# Designing a minibinder against a DUF6881 protein

The starting design is a 78-residue minibinder with four helices, all touching its target, a DUF6881 domain-containing protein from Undibacterium. Every structure and binding outcome here is a computational prediction, with no assay behind it.

Target: MKSKFVDQKLVRNMRYFQVDWLQENDEYPITIFAEIDDEGWEIRKIEVFRDRHKGFAENFEDEGETMLGEKPWPEIEVIVSDDQFKARELSSAEFESEWLKRFENS

Starting design: MSEARERLRAHFERVAALVEERGVEAVPEDGLEPMQRRIVRKLRRLAASGVDVDNFSLEEIQFHVLGQLGFIVLLRSQ

Here is the predicted structure of the unmutated complex.
């Protein structure tokens, strides 16, 4: 028996990034972990602050400290063209590991 | 989800207008929806840290309050 159709639900091609924000103000995160869809929208996001607390979001109207962006990311090369940002692309497994730890105050 | 996104943008637009009119410290919280109150309180924390928030455009409020990297292109040209 062969499959006649690909599942018609959207097959999402996610990319994952760690962006380090090199700045001195404690009111901004020092690291952002993000799940980005193929149109550039943040799907899940974790913000890590210098005092080790974390914010995270997976819905636009989450009640937590962190919120998903209301504009898609540009290409990552644009973000890192500003030298206050450093980035690397993560595997899905690396991102999921950080997501599972989102409640930890480390 | 596009409606939730539009509502979030509208919250930022409302707060930006109030900050432009009154300055962040004079914005009354009593008339604000919960999300708007959160944005105002974050702006006040930034102001206390030395950031000049009263001169922010809408896009600067969005970028600086929530680290919204999607706006970085709009801010760097100046």
């Amino acid at each position: 028996m062969k499959s006649k159709f690909v599942d018609q639900k959207l097959v999402r091609n996610m990319r994952y990034f760690q962006v380090d924000w090199l700045q001195e103000n404690d009111e901004y995160p020092i690291t952002i972990f993000a799940e980005i869809d193929d149109e550039g929208w943040e799907i899940r996001k974790i913000e890590v602050f210098r005092d080790r607390h974390k914010g995270f979001a997976e819905n636009f109207e989450d009640e937590g400290e962190t919120m998903l962006g209301e504009k898609p990311w540009p290409e990552i090369e644009v973000i890192v063209s500003d030298d206050q940002f450093k980035a690397r692309e993560l595997s899905s497994a690396e991102f999921e590991s950080e997501w599972l730890k989102r409640f930890e105050n480390s | 989800m596009s409606e939730a996104r539009e509502r979030l943008r509208a919250h930022f637009e409302r707060v930006a207008a109030l900050v432009e009119e009154r300055g962040v410290e004079a914005v009354p919280e009593d008339g604000l929806e919960p999300m708007q109150r959160r944005i105002v309180r974050k702006l006040r924390r930034l102001a206390a840290s030395g950031v000049d928030v009263d001169n922010f455009s809408l896009e600067e409020i969005q970028f600086h309050v929530l680290g919204q990297l999607g706006f970085i292109v709009l801010l760097r040209s100046q």

Helices 1 and 2 lie against the target's acidic loops, with binder Arg7 pairing with target Glu61 and binder Arg45 with target Glu27. On helix 3, binder His64 meets target Tyr28, while helix 4 sets Leu69 into a hydrophobic patch. Each mutant is built on the parent sequence, meaning the best design so far.

## The aromatic contacts and acidic loops

His64Trp/Gly70Tyr is predicted to bind less strongly than the parent sequence. Trp64 still leans on target Tyr28 but hydrogen-bonds to it through the binder's backbone, and Tyr70 rests on target Pro74, which glycine only grazed. Binder Arg9 and Lys42 lose hydrogen bonds, so the added bulk may disturb the wider fit.

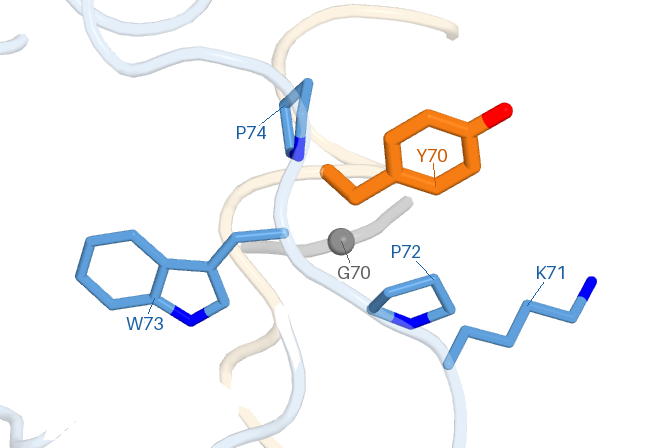
Gly70Tyr beside target Lys71, Pro72, Trp73 and Pro74, with the old side chain gray, the new one orange and target residues blue. Dashes in these pictures mark polar contacts in a single prediction; the description keeps to bonds found in a majority of the models.

The predicted outcome of Arg38Glu/Arg45Lys is a large loss, with no reliable binding pose. Binder Arg38 had hydrogen-bonded to the backbone of target Asp62 and Gly64, and Arg45 had paired with target Glu27. Glutamate cannot donate those bonds and brings negative charge to an acidic loop, making it the likelier culprit.

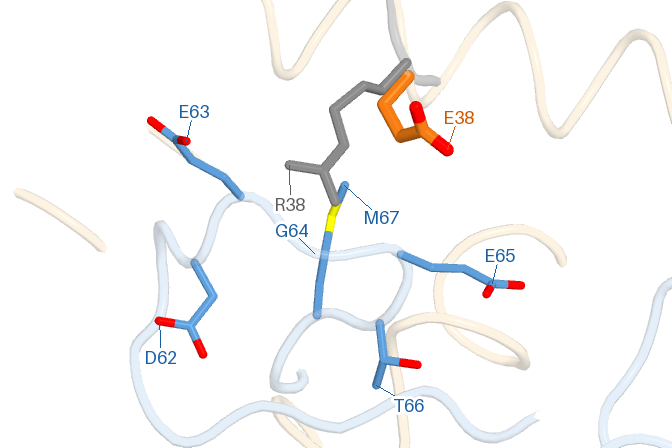
Arg38Glu, overlaid on the earlier pose, beside the target loop from Asp62 to Met67.

Phe12Asp/Phe71Asn leaves predicted binding about where it was. Asn71 swaps a packing contact with target Lys71 for a hydrogen bond, while Asp12 puts a like charge near target Glu70. The effects may cancel, or both may be small.

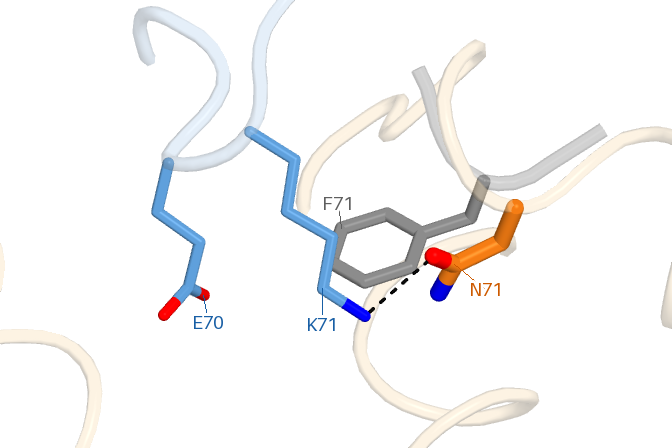
Phe71Asn with target Glu70 and Lys71.

## Around target Tyr28 and Glu27

Gly67Ile/Val73Ile/Ser77Arg has the predicted advantage over the parent sequence and replaces it. Where glycine offered no side chain, Ile67 fits against target Trp21, Tyr28, Pro29 and Glu47, and binder Arg9 gains a salt bridge to target Glu70. Neither Ile73 nor Arg77 makes a persistent contact here, so filling the space at 67 is a plausible explanation, though not an isolated one.

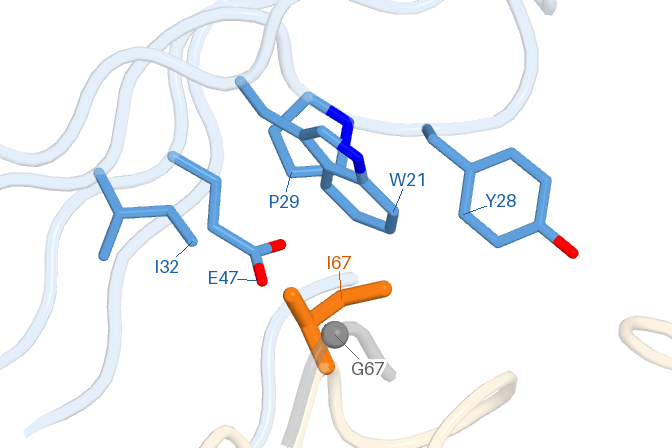
Gly67Ile among target Trp21, Tyr28, Pro29, Ile32 and Glu47.

Arg22His/His64Tyr is predicted to bind far less strongly than this new parent sequence. Binder position 22 stays off the interface. Tyr64 keeps the packing against target Tyr28 but drops histidine's hydrogen bond, which may account for part of the loss.

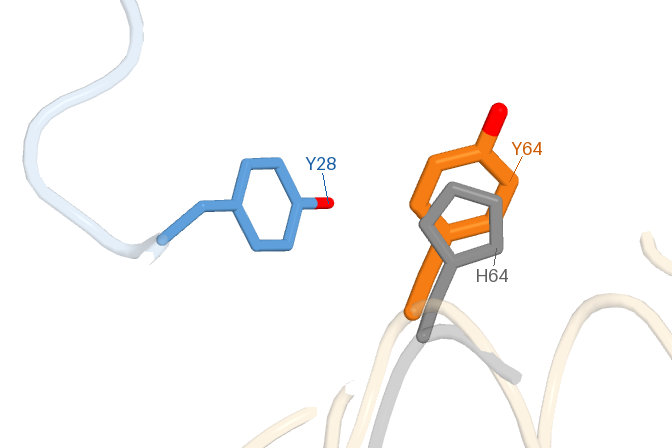
His64Tyr next to target Tyr28.

For Arg45Ala/Phe63His/Arg77Pro, the computed result is a large loss, and the binder finds no dependable pose. Alanine removes the salt bridge to target Glu27, histidine replaces a hydrophobic ring that lay against target Trp21, and proline could disrupt helix 4. Any of these could be responsible.

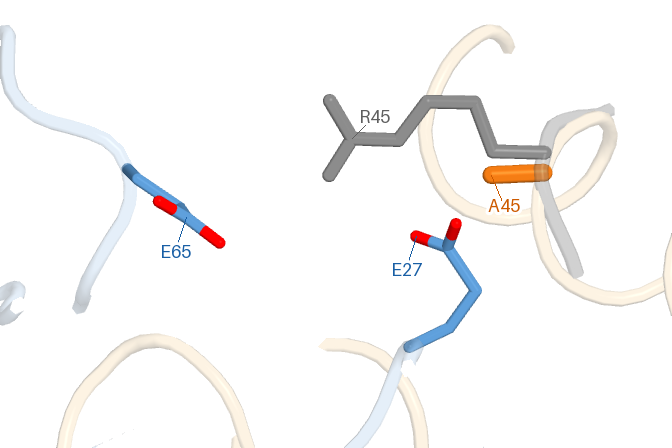
Arg45Ala, overlaid on the earlier pose, with target Glu27 and Glu65.

Arg5His/Arg9Asn/Ile67Leu shifts predicted binding unfavorably. His5 keeps target Trp41 and Phe60 but no longer reaches Glu70, and Asn9 gives up the salt bridge to that same glutamate. Leu67 loses target Trp21, so both charge pairing and shape may suffer.

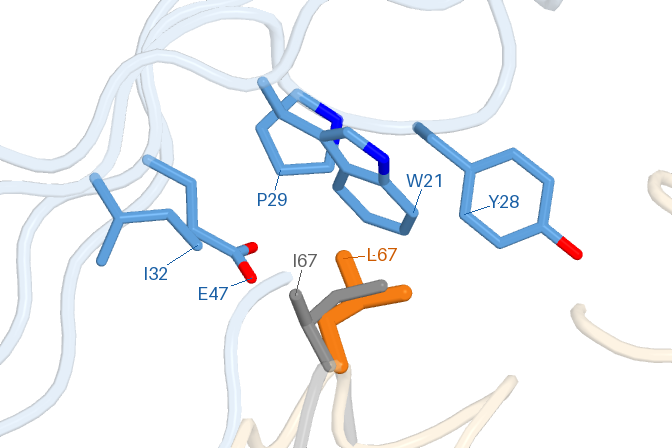
Ile67Leu among target Trp21, Tyr28, Pro29, Ile32 and Glu47.

Ser2Ile/Leu66Trp against the parent sequence is roughly a predicted tie. Binder position 2 remains clear of the target. Trp66 keeps target Met67, adds Thr66 and hydrogen-bonds to the Glu65 backbone. Losing the backbone bond from binder 66 to target Lys45, along with the binder's Arg9 salt bridge, may offset those gains.

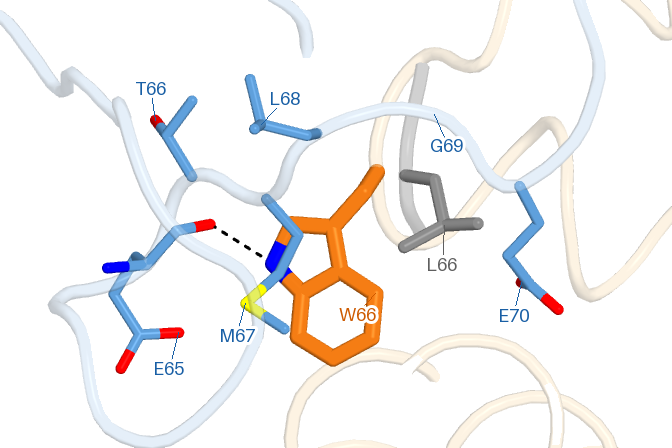
Leu66Trp along the target loop from Glu65 to Glu70.

His64Asn/Arg77Lys is expected to bind far more weakly than the parent sequence. Asn64 keeps a hydrogen bond to target Tyr28 but has no ring to lay against it, and binder Lys42 and Arg76 lose hydrogen bonds. Position 77 makes no lasting contact either way, which suggests that a hydrogen bond alone is not enough at 64.

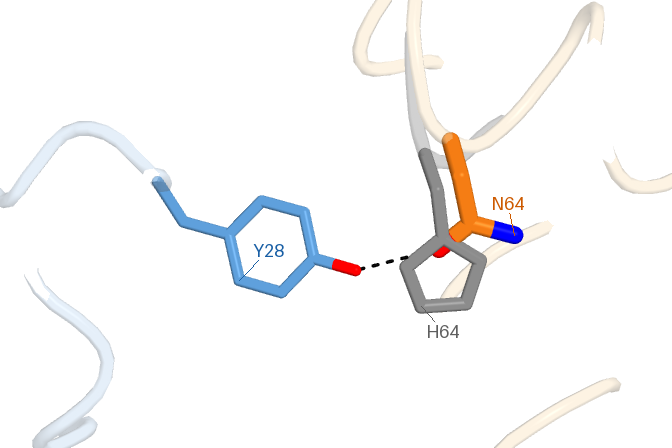
His64Asn next to target Tyr28.

## The rim and the binder's loops

The modelled outcome of Glu25Ala/Phe71Gly is an improvement, and both mutations carry forward. Binder position 25 is away from the target. Gly71 gives up most of the contact with target Lys71, while binder Ile73 now reaches target Val78. Removing the ring may let helix 4 settle, or shedding a negative charge may suit this acidic target.

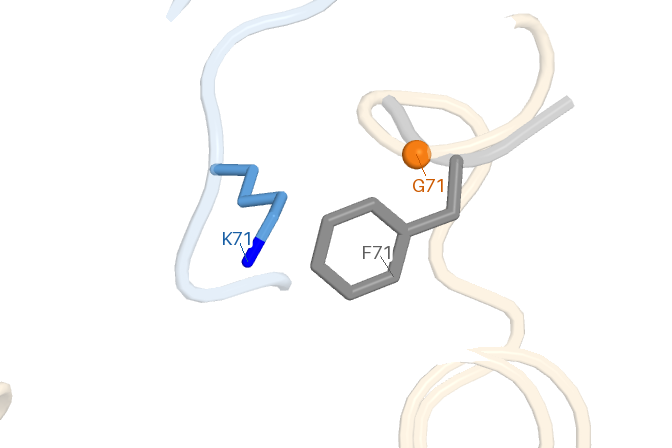
Phe71Gly beside target Lys71.

Phe56Met shifts predicted binding favorably and joins the parent sequence. Neither side chain at this binder loop position holds a contact with the target, so the interface does not explain the gain.

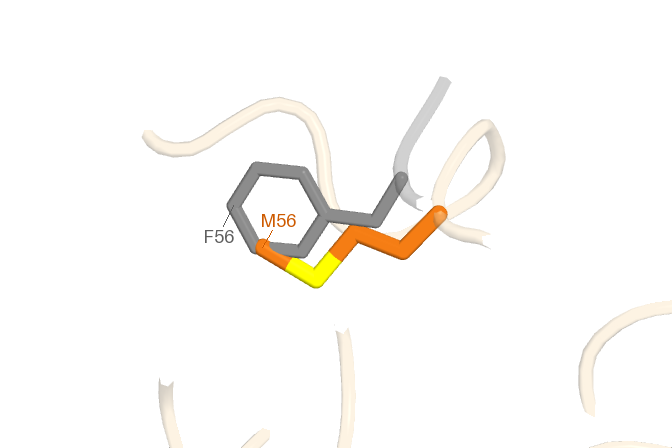
Phe56Met, with no target residue near enough to draw.

Met1Leu/Phe12His versus the parent sequence: the predicted advantage goes to the parent. Leu1 touches target Phe60 as methionine did, and His12 loses only a glancing contact with target Met67. These small differences offer no clear reason for the drop.

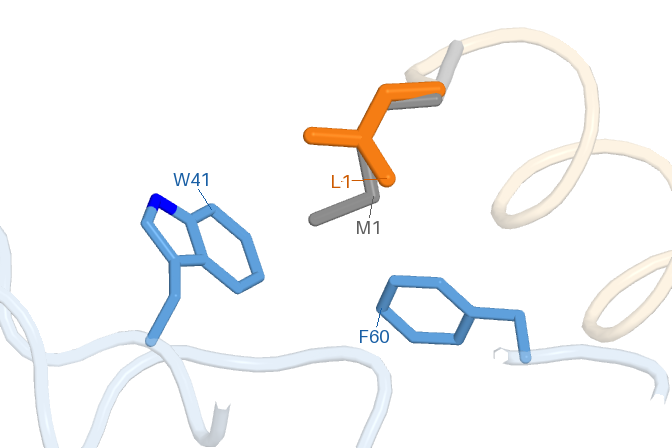
Met1Leu with target Trp41 and Phe60.

## The hydrophobic patch and the polar edge

Ala4Trp/Leu69Trp is predicted to bind less strongly than the parent sequence. Trp69 retains leucine's target partners, Val19, Ile32, Trp73, Ile79 and Phe85, and adds Pro74. However, Trp4 loses target Glu61, as does the salt bridge from binder Arg7, and binder Ile67 leaves target Tyr28. Either large ring could be nudging the binder out of place.

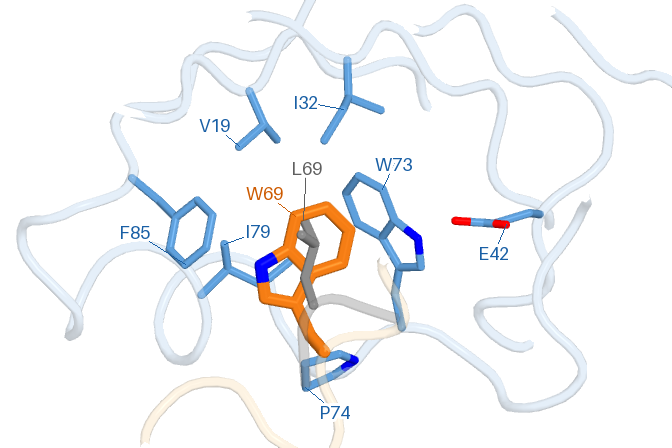
Leu69Trp among target Val19, Ile32, Glu42, Trp73, Pro74, Ile79 and Phe85.

The computed effect of Leu69Val is a loss. Valine still touches target Trp73 and Ile79 but falls short of Val19, Ile32 and Phe85. This single mutation suggests that the patch needs leucine's reach.

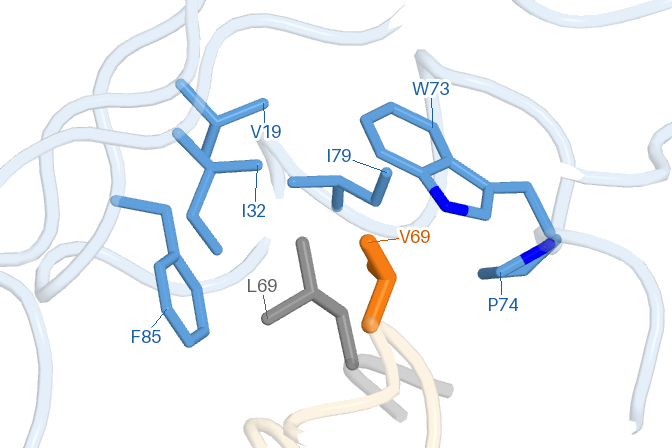
Leu69Val among target Val19, Ile32, Trp73, Pro74, Ile79 and Phe85.

Ser49Asn/His64Val, placed in the parent sequence, weakens predicted binding. Asn49 trades serine's hydrogen bond to target Asn25 for contact with Glu27, and Val64 touches target Tyr28 without hydrogen-bonding to it. Either missing bond could matter.

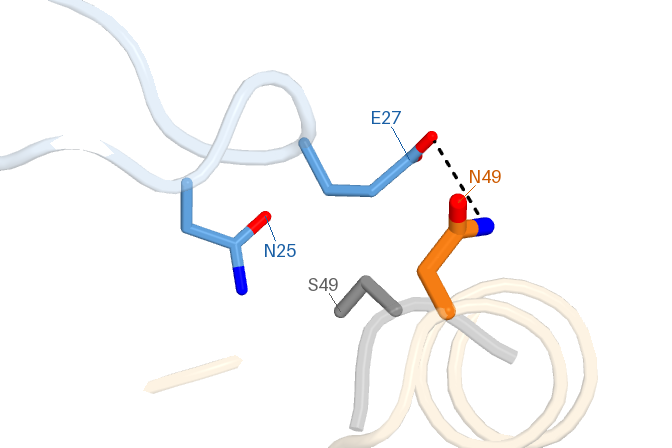
Ser49Asn with target Asn25 and Glu27.

Between Leu69Ala and the parent sequence, the prediction favors the parent. Alanine keeps only target Phe85, and binder Ile67 slips off target Trp21. As with valine, the patch appears underfilled.

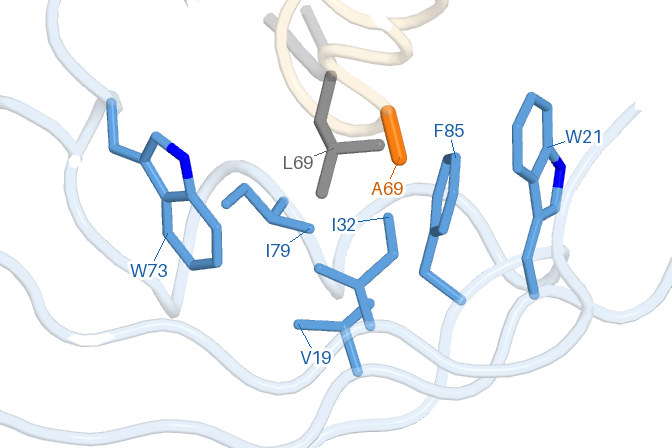
Leu69Ala among target Val19, Trp21, Ile32, Trp73, Ile79 and Phe85.

## The assembled interface

The best design carries Glu25Ala/Phe56Met/Gly67Ile/Phe71Gly/Val73Ile/Ser77Arg.

Final sequence: MSEARERLRAHFERVAALVEERGVAAVPEDGLEPMQRRIVRKLRRLAASGVDVDNMSLEEIQFHVLIQLGGIILLRRQ

It is predicted to bind far better than the start, with a confidently modelled interface. In this model, binder Ile73 lies against target Ile79, Asp82 and Phe85, binder Arg76 pairs with target Asp82, and binder Arg77 hydrogen-bonds to target Ser81.

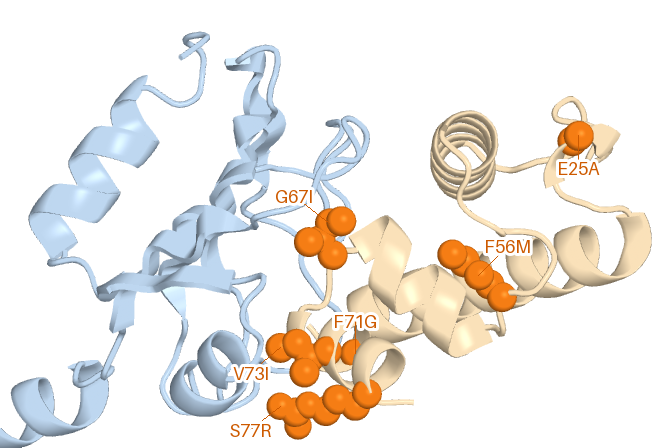
The final complex, target pale blue and binder pale orange, with side chains that differ from the start as orange spheres.

## What this target wants

The predictions favor a hydrophobic center of well-fitted side chains: leucine at binder 69 for the patch around target Trp73 and Phe85, and isoleucine at 67 against target Trp21, Tyr28 and Pro29. At binder 64 they favor histidine, which offers target Tyr28 both a compact ring and a hydrogen bond. Every mutant that replaces it fares worse, though each carries a second mutation.

Around that center, the models favor arginines facing acidic loops: binder Arg38 at the backbone of target Asp62 and Gly64, Arg45 at target Glu27, Arg9 at target Glu70 and Arg7 at target Glu61. Binder 71 appears not to need a large side chain.

The clearest thing to avoid is shrinking Leu69. On the less certain evidence of combined mutations, the predictions also argue against an acid at binder 38, removing the arginines at 9 or 45, and adding bulky rings at 4, 69 or 70.